Side-chain replacements in a nanobody against a DUF4920 domain-containing protein

The target is a DUF4920 domain-containing protein from Gemmatimonadota, possibly just one domain of it.

Target sequence: MRSALIASMPSLLVAMSCATVGGLRTEPLDRGVARRYSAPFDSVMTVVPAAVVSAGLDLKESQCYGDSLCVVIGTEGMTVGPSGNMGSMARVVVEATGDATIIRVLSRRRMANQVAAKEDYSLEILSQIEARLGLPHL

Starting nanobody (VHH), numbered sequentially along the chain: EVQLVESGGGLVQAGGSLRLSCAASGSISSIFFGGWYRQAPGKQRVVVASIVGDKYIIYSNSVKGRFTISRDNAKNTVYLQMNSLKPEDTAVYYCWLEFSRYNNYWGQGTQVTVSS

A model of the two together, with the target as the first chain:
Amino acid sequence: MRSALIASMPSLLVAMSCATVGGLRTEPLDRGVARRYSAPFDSVMTVVPAAVVSAGLDLKESQCYGDSLCVVIGTEGMTVGPSGNMGSMARVVVEATGDATIIRVLSRRRMANQVAAKEDYSLEILSQIEARLGLPHL
Amino acid sequence: EVQLVESGGGLVQAGGSLRLSCAASGSISSIFFGGWYRQAPGKQRVVVASIVGDKYIIYSNSVKGRFTISRDNAKNTVYLQMNSLKPEDTAVYYCWLEFSRYNNYWGQGTQVTVSS
Repeated sequence: MRSALIASMPSLLVAMSCATVGGLRTEPLDRGVARRYSAPFDSVMTVVPAAVVSAGLDLKESQCYGDSLCVVIGTEGMTVGPSGNMGSMARVVVEATGDATIIRVLSRRRMANQVAAKEDYSLEILSQIEARLGLPHL
Repeated sequence: EVQLVESGGGLVQAGGSLRLSCAASGSISSIFFGGWYRQAPGKQRVVVASIVGDKYIIYSNSVKGRFTISRDNAKNTVYLQMNSLKPEDTAVYYCWLEFSRYNNYWGQGTQVTVSS
């Protein structure tokens, strides 16, 4: 004896049709564009919120887990209409690794529509972090 | 051209206070980002306080609760009020001011020495 209803279930875990702050928060933390810095975690966290704002996002949430891991989410301040950018989001994961810090930036568009911007906040946020850590320009 | 003038450093006993100033001169827009950095002998320069616009103020854990960053847009000046100073706060302090994404400057540094 067996359940003949097998076929109907495989499509269950459909990815979200629109990106949300909640969905971004729950993405695996090792995703995104990664950079390693020879700066203390504490110093990196001092500039990350400024980098997010400098990239054009509003700070939405910041959650730290001890002195070794923080997650910062920024969102655009308003939603664009259906034919344009519906607002983008970025998640910045900051993780201590010995005397260095790893940052992972994951950028998501709220709307699947590809009409307008290919807004990629990852590299901009990383650039703003590097500038504020006092790293030399090249 | 824009120049930053830091002032307010010096020698102070542990537990004392100092107020650093970083004033920008020249024809410039308002400050977007202000940061205070310090470099102790033999150490890398690290940020200890930052302010973005009038709203976002962030401190390193080592100075949180003791240091206060503030700004005066009319004077294009950023301040660092340092209270309850400790010997480990001894460093050259630098300001970094950004007026736009491509218009940013370091100060020349001011020595802060905290004796026990």

All structures and outcomes here are computed, so each verdict reflects a predicted interface and not a measured affinity.

Variant 1. Arg101Tyr, in CDR3, is predicted to give a poorer binder than the template, meaning the best design so far, which at this point is the starting nanobody. The replacement exchanges a long, positively charged side chain for a neutral aromatic one. Neither design settles into a reliable position on the target, so there are no contacts to explain the difference. Arg101 stays.

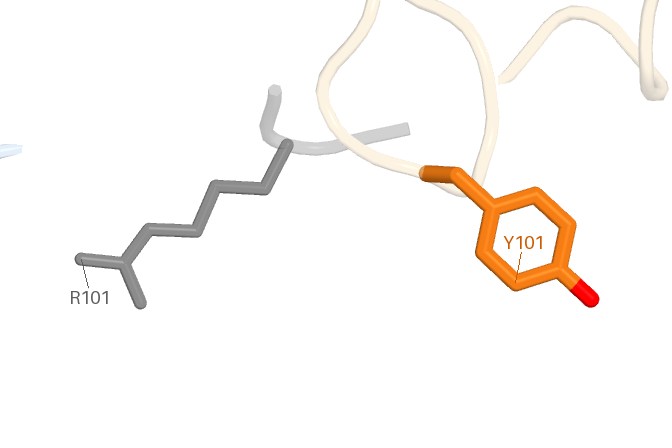
Arg101Tyr with the old binder laid onto the new pose and no target residue near enough to draw; in the close-ups, the old side chain is gray, the new one orange and target residues blue. Only one of the repeated predictions is pictured each time, with dashes for its possible hydrogen bonds; the text counts only contacts that most of the models share.

Variant 2. As a variant of the template, Phe33Ile in CDR1 is expected to bind the target more weakly. Both residues are hydrophobic, but isoleucine is smaller and branches next to the backbone, whereas phenylalanine presents a broad, flat ring. The placement of the binder remains uncertain, so the loss cannot be traced to a particular target residue. Phe33 is retained.

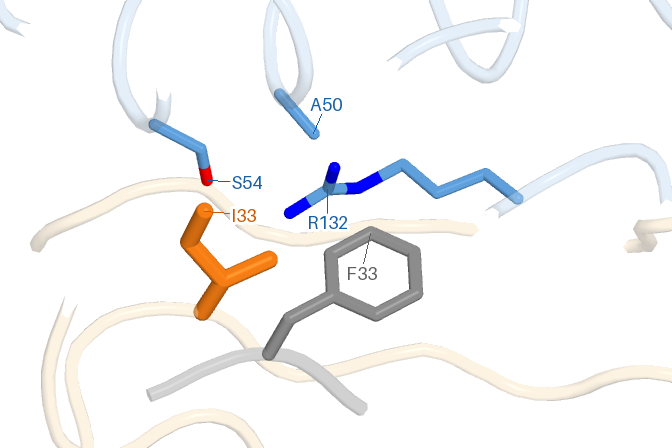
Phe33Ile in the binder, shown with target residues Ala50, Ser54 and Arg132.

Variant 3. With Tyr56Phe in CDR2, binding is predicted to be looser than for the template. The ring is preserved and only its hydroxyl group is removed. That hints at some value in the hydroxyl, but without a dependable model of either complex we cannot name a partner for it. The template keeps Tyr56.

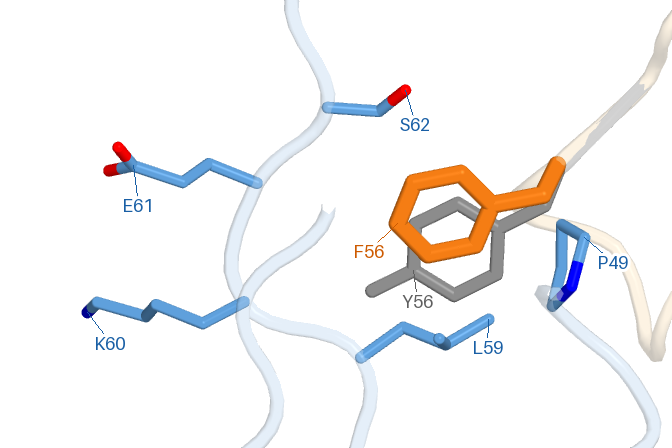
Tyr56Phe with the old binder laid onto the new pose, alongside target residues Pro49, Leu59, Lys60, Glu61 and Ser62.

Variant 4. Arg101Met in CDR3 likely makes a poorer binder than the template, according to the prediction. Methionine keeps much of arginine's length and flexibility but has no charge. Again there is no trustworthy pose to inspect. Two quite different neutral residues have now fallen short here, which suggests that the positive charge matters, and Arg101 remains.

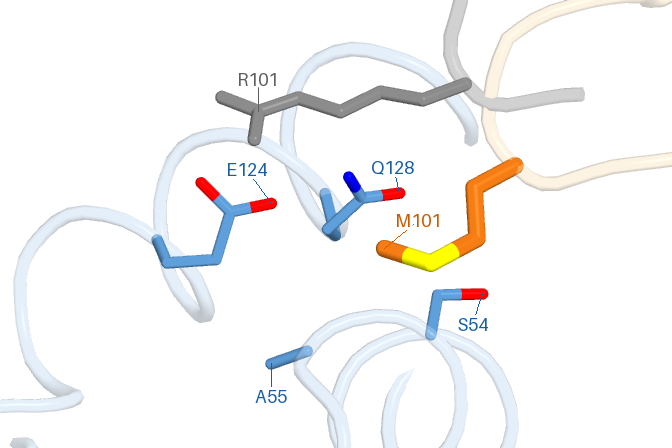
Arg101Met in the binder, shown with target residues Ser54, Ala55, Glu124 and Gln128.

Variant 5. The CDR2 variant Ile58Thr is predicted to bind about as effectively as the template. Threonine is branched like isoleucine, but shorter and more polar. In this model, binder Thr58 rests against Thr46 on a target helix, whereas the template offers no reliable contacts for comparison. Since the contact brings no clear advantage, the replacement is not adopted.

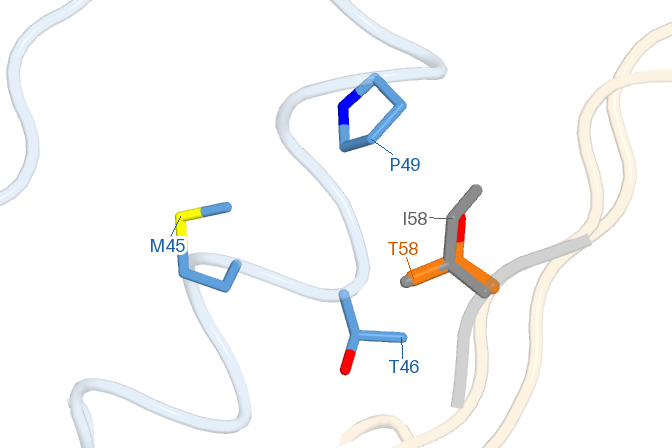
Ile58Thr in the binder, shown with target residues Met45, Thr46 and Pro49.

Variant 6. Combining Phe32His in CDR1 with Tyr102Thr in CDR3 gives a binder predicted to be far tighter than the template. The nanobody now takes up a well-defined position. Its His32 lies against target Ser54 and forms a hydrogen bond to it, something a phenylalanine ring, lacking nitrogen atoms, cannot do. Binder Thr102 makes no persistent contact with the target. It is tempting to credit the histidine, but removing the bulky tyrosine could also relieve a clash or change the shape of CDR3, and neither replacement is tested alone. Both are carried into the new template.

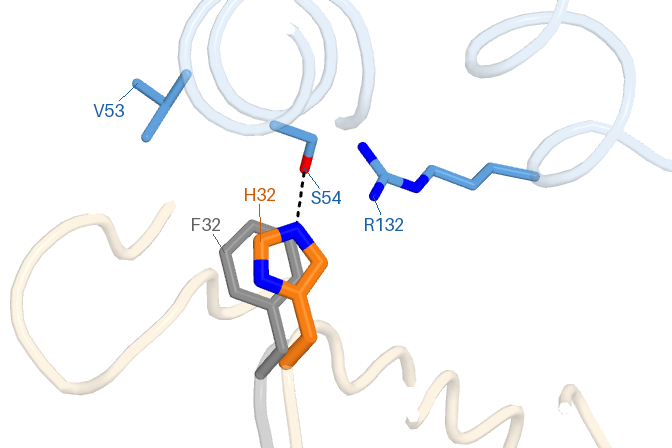
Phe32His in the binder, shown with target residues Val53, Ser54 and Arg132.

Variant 7. Tyr56Asp in CDR2 is predicted to make a much poorer binder than the template. In the template, binder Tyr56 covers a hydrophobic patch formed by target Val53 and Leu59. With aspartate, the complex no longer has a reliable arrangement. A short, charged side chain is presumably unable to cover this patch, and would be costly to remove from water. Recall that phenylalanine also fell short on the starting nanobody, so a ring alone may not be the whole requirement. Tyr56 stays.

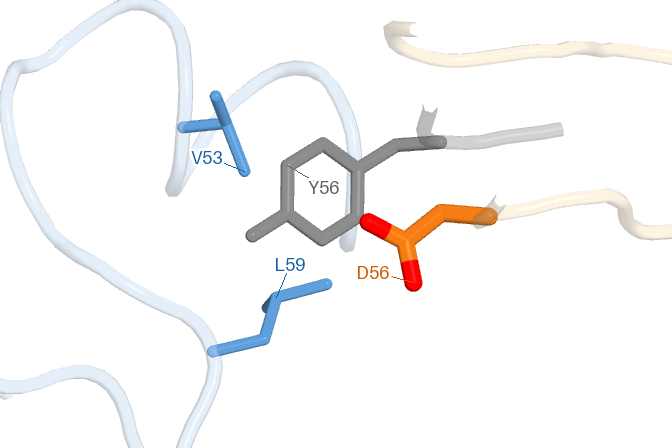
Tyr56Asp in the binder, shown with target residues Val53 and Leu59.

Variant 8. As a variant of the template, Phe33Leu in CDR1 is a far weaker binder in the prediction. Binder Phe33 sits against both Ala50 and Arg132 of the target, and with leucine the model can no longer place the nanobody with confidence. An aromatic face suits both a small methyl group and the long side chain of arginine. Leucine, like isoleucine earlier, supplies hydrophobicity without that flat surface, which may be why neither substitutes. Phe33 is kept.

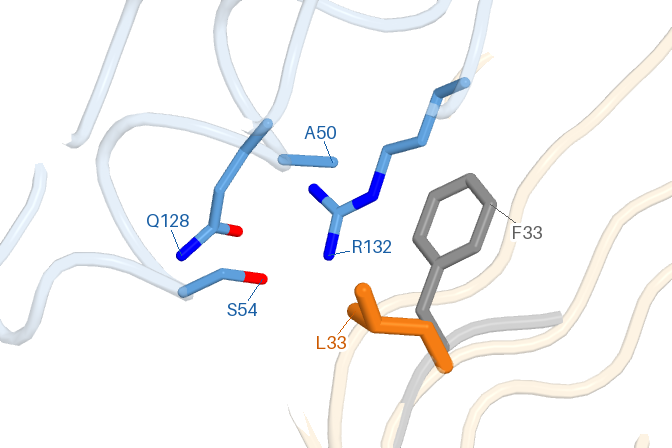
Phe33Leu with the variant laid onto the earlier design's pose, alongside target residues Ala50, Ser54, Gln128 and Arg132.

Variant 9. With His32Asp in CDR1, the predicted binding is looser than that of the template. The histidine both touches target Ser54 and hydrogen-bonds to it, while the aspartate holds no lasting contact. Elsewhere, binder Glu98 stops packing against target Arg132. Binder Arg45 gains contact with target Leu135 and Pro136, and binder Trp106 with Pro136, but these additions evidently do not compensate. Aspartate can accept hydrogen bonds, so polarity alone seems insufficient, and the reach and ring of histidine probably matter too. His32 remains.

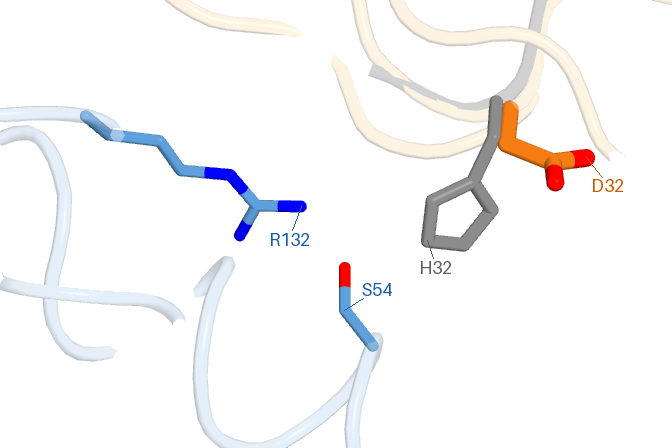
His32Asp in the binder, shown with target residues Ser54 and Arg132.

Variant 10. Phe33His in CDR1 is expected to give a much poorer binder than the template. The phenylalanine's contacts with target Ala50 and Arg132 give way to an uncertain pose. Histidine is flat and aromatic, but also smaller and considerably more polar. Taken with the isoleucine and leucine results, this suggests that the site needs a ring that is both large and nonpolar. The template retains Phe33.

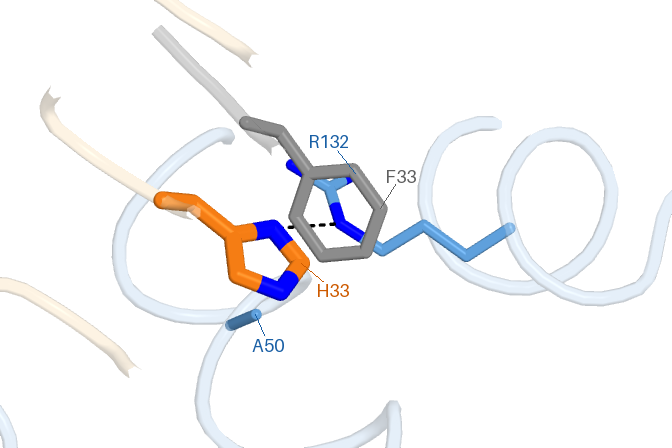
Phe33His in the binder, shown with target residues Ala50 and Arg132.

Variant 11. The CDR2 variant Lys55Ser is predicted to be as effective a binder as the template, or nearly so. Neither the lysine nor the serine engages the target consistently. Shortening the side chain and removing its charge therefore seems to cost little, even though the next binder residue, Tyr56, is sensitive to replacement. With nothing gained, Lys55 stays.

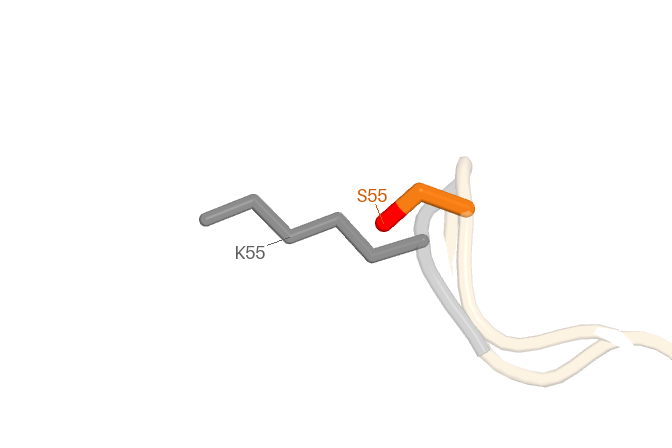
Lys55Ser in the binder, with no target residue close enough to be drawn.

Variant 12. Pairing Ser50His in CDR2 with Arg101Glu in CDR3 yields a binder predicted to be far looser than the template. In the template, binder Ser50 hydrogen-bonds to the backbone of target Thr46, and binder Arg101 forms a salt bridge with target Glu124. The variant has no dependable pose. Histidine may be too bulky for a place so close to the target's backbone, and glutamate would put a negative charge near another negative charge. Either could be damaging, and their effects cannot be separated here. Both replacements are discarded.

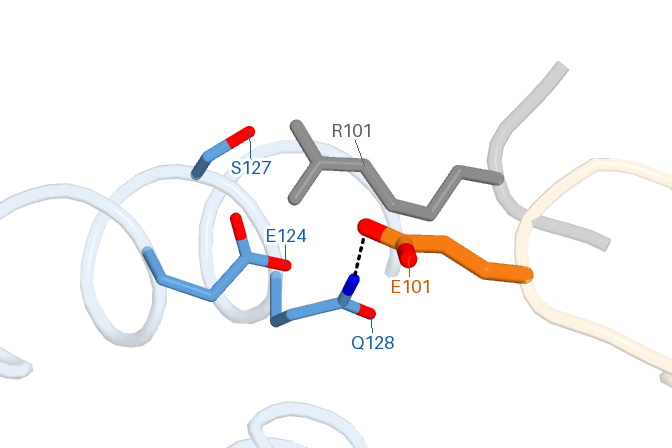
Arg101Glu in the binder, shown with target residues Glu124, Ser127 and Gln128.

Variant 13. Arg101Lys in CDR3 leaves the binder likely on par with the template in predicted strength. Lysine preserves the salt bridge to target Glu124. This helps interpret the earlier results: tyrosine and methionine fell short on the starting nanobody, and glutamate was part of an unfavorable pair, but a second basic residue is tolerated. We can infer that the position calls for a positive charge on a long side chain, with no special need for arginine's guanidinium group. As lysine offers no advantage, Arg101 is kept.

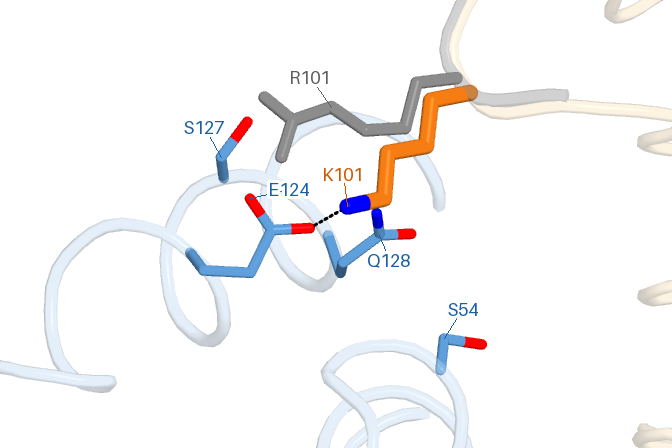
Arg101Lys in the binder, shown with target residues Ser54, Glu124, Ser127 and Gln128.

Variant 14. As a variant of the template, Trp96Tyr at the base of CDR3 is a stronger binder by prediction. The tryptophan only grazes target Ala131 and Arg132, whereas the tyrosine packs properly against Arg132. The smaller ring apparently fits this arginine better, so a larger side chain does not guarantee more useful contact. The gain comes despite losses elsewhere: binder Ile58 no longer touches target Ala50, and the backbone of binder Ser60 loses its hydrogen bond to target Thr46. Tyr96 enters the template.

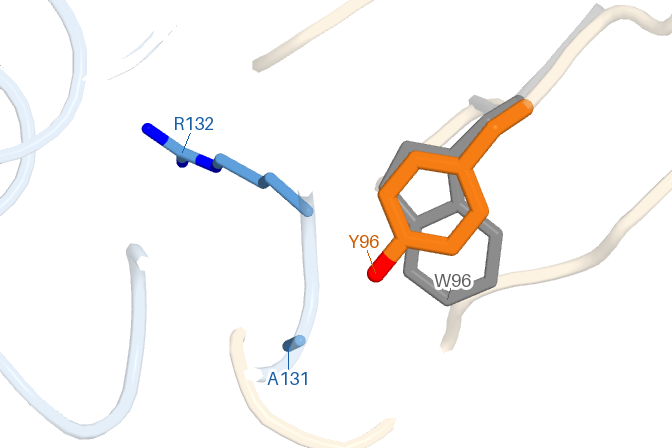
Trp96Tyr in the binder, shown with target residues Ala131 and Arg132.

Variant 15. With Phe33Met in CDR1 and Ser50Ala in CDR2 together, binding is predicted to be much looser than for the template. Methionine replaces the ring that rests on target Ala50 and Arg132 with a flexible chain. Alanine removes the binder hydroxyl that bonds to the backbone of target Thr46. The resulting complex cannot be placed reliably. The other replacements of Phe33 make methionine a plausible cause, but the serine is never changed alone, so its share is unknown. Neither replacement is kept.

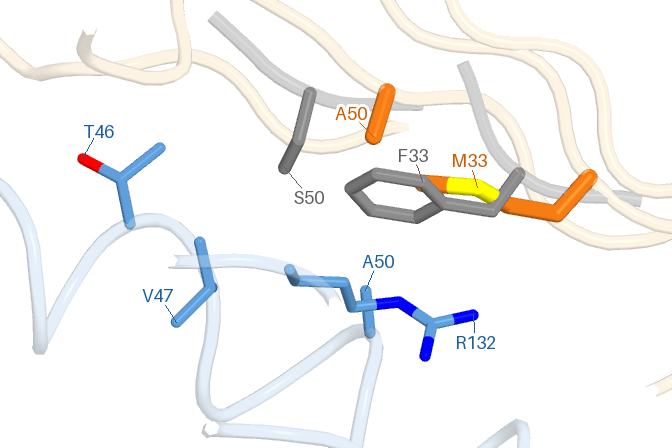
Phe33Met and Ser50Ala in the binder, shown with target residues Thr46, Val47, Ala50 and Arg132.

Variant 16. Tyr96Ala in CDR3 is predicted to make a poorer binder than the template. The tyrosine lies against target Arg132, but alanine has no stable contact with the target. Binder Asn104 gains a hydrogen bond to the backbone of target Ala131, while binder Asn61 loses one to target Asp42. This result argues that the benefit of Trp96Tyr was more than simple removal of bulk. The position appears to want a side chain large enough to reach Arg132, yet less bulky than tryptophan. Tyr96 stays.

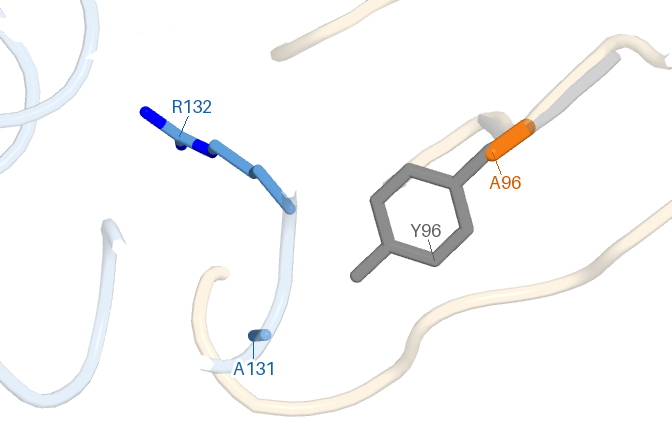
Tyr96Ala in the binder, shown with target residues Ala131 and Arg132.

Variant 17. As a variant of the current template, Ile58Thr in CDR2 is expected to bind the target more strongly. Isoleucine touches target Thr46 and Pro49, while threonine touches only Thr46. The backbone of binder Ser60 regains its hydrogen bond to Thr46, and binder Asn61 gives up a hydrogen bond to target Asp42. The shorter side chain may let this stretch of the nanobody sit more comfortably against the helix, though the exchange of contacts does not fully explain the gain. The same replacement made little difference in variant 5, so its value seems to depend on the rest of the binder. Thr58 is carried forward.

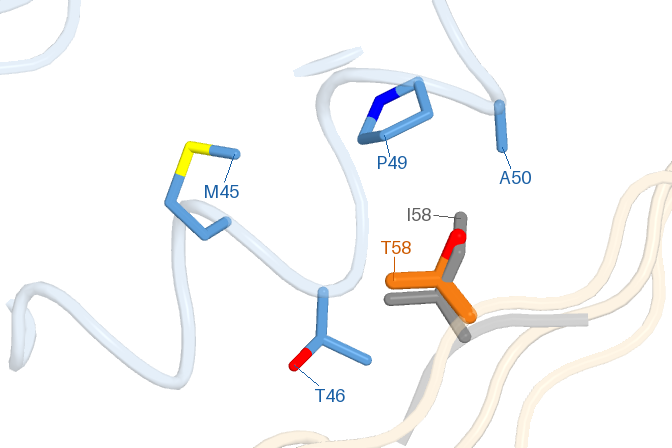
Ile58Thr in the binder, shown with target residues Met45, Thr46, Pro49 and Ala50.

Variant 18. Combining Lys55Ser in CDR2 with Asn104Pro in CDR3 gives predicted binding on par with the template. Neither binder position makes a sustained contact with the target, before or after replacement. The result agrees with the earlier test of Lys55Ser alone, and suggests that CDR3 tolerates the backbone restriction that proline imposes at position 104. The template is left unchanged.

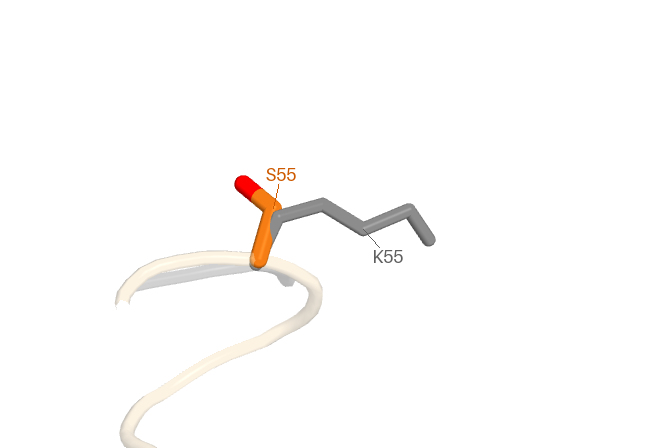
Lys55Ser in the binder, with no target residue within drawing range.

The best design overall is variant 17, which carries Phe32His, Ile58Thr, Trp96Tyr and Tyr102Thr. It has a confidently modelled interface and is predicted to bind far better than the starting nanobody.

Final sequence: EVQLVESGGGLVQAGGSLRLSCAASGSISSIHFGGWYRQAPGKQRVVVASIVGDKYITYSNSVKGRFTISRDNAKNTVYLQMNSLKPEDTAVYYCYLEFSRTNNYWGQGTQVTVSS

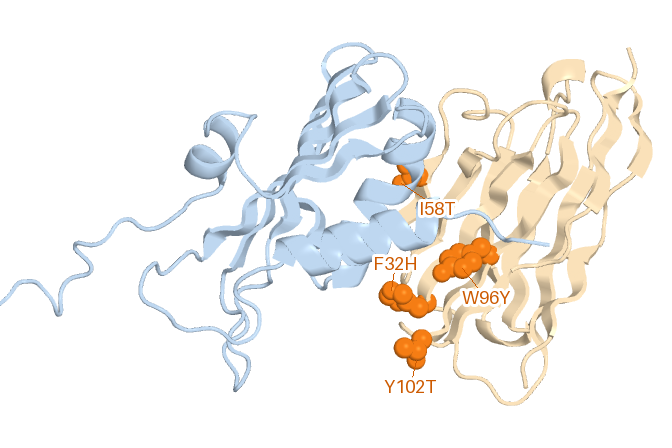
The whole final complex, with the target in pale blue, the binder in pale orange and the side chains that differ from the start as orange spheres.

The predictions favor a binder that covers the target helix running from Asp42 to Ser54, together with the helix bearing Glu124 and Arg132. Target Arg132 is a focal point, met by binder Phe33, Tyr37, Tyr96 and Glu98, the last through a salt bridge. The preferred side chains are a large nonpolar ring at binder position 33 and tyrosine at 96. Target Glu124 calls for arginine or lysine at 101, and target Ser54 is well served by histidine at 32, which arrived together with threonine at 102.

Along the first helix, the models favor tyrosine at binder position 56 over target Val53 and Leu59, with binder Val52 against target Ala50 and Val53. Near target Thr46 they favor threonine at 58 and retain the hydrogen-bonding serine at 50. The framework also contributes, although these residues are never varied: binder Gln44, Val46, Val47, Ser60 and Asn61 meet the target between Ser38 and Val47, largely through packing and hydrogen bonds involving the backbone.

The predictions argue against aliphatic or polar substitutes for binder Phe33, aspartate at 32 or 56, loss of the positive charge at 101, and either tryptophan or alanine at 96. Binder positions 55 and 104 appear tolerant, but the replacements tried there bring no predicted gain.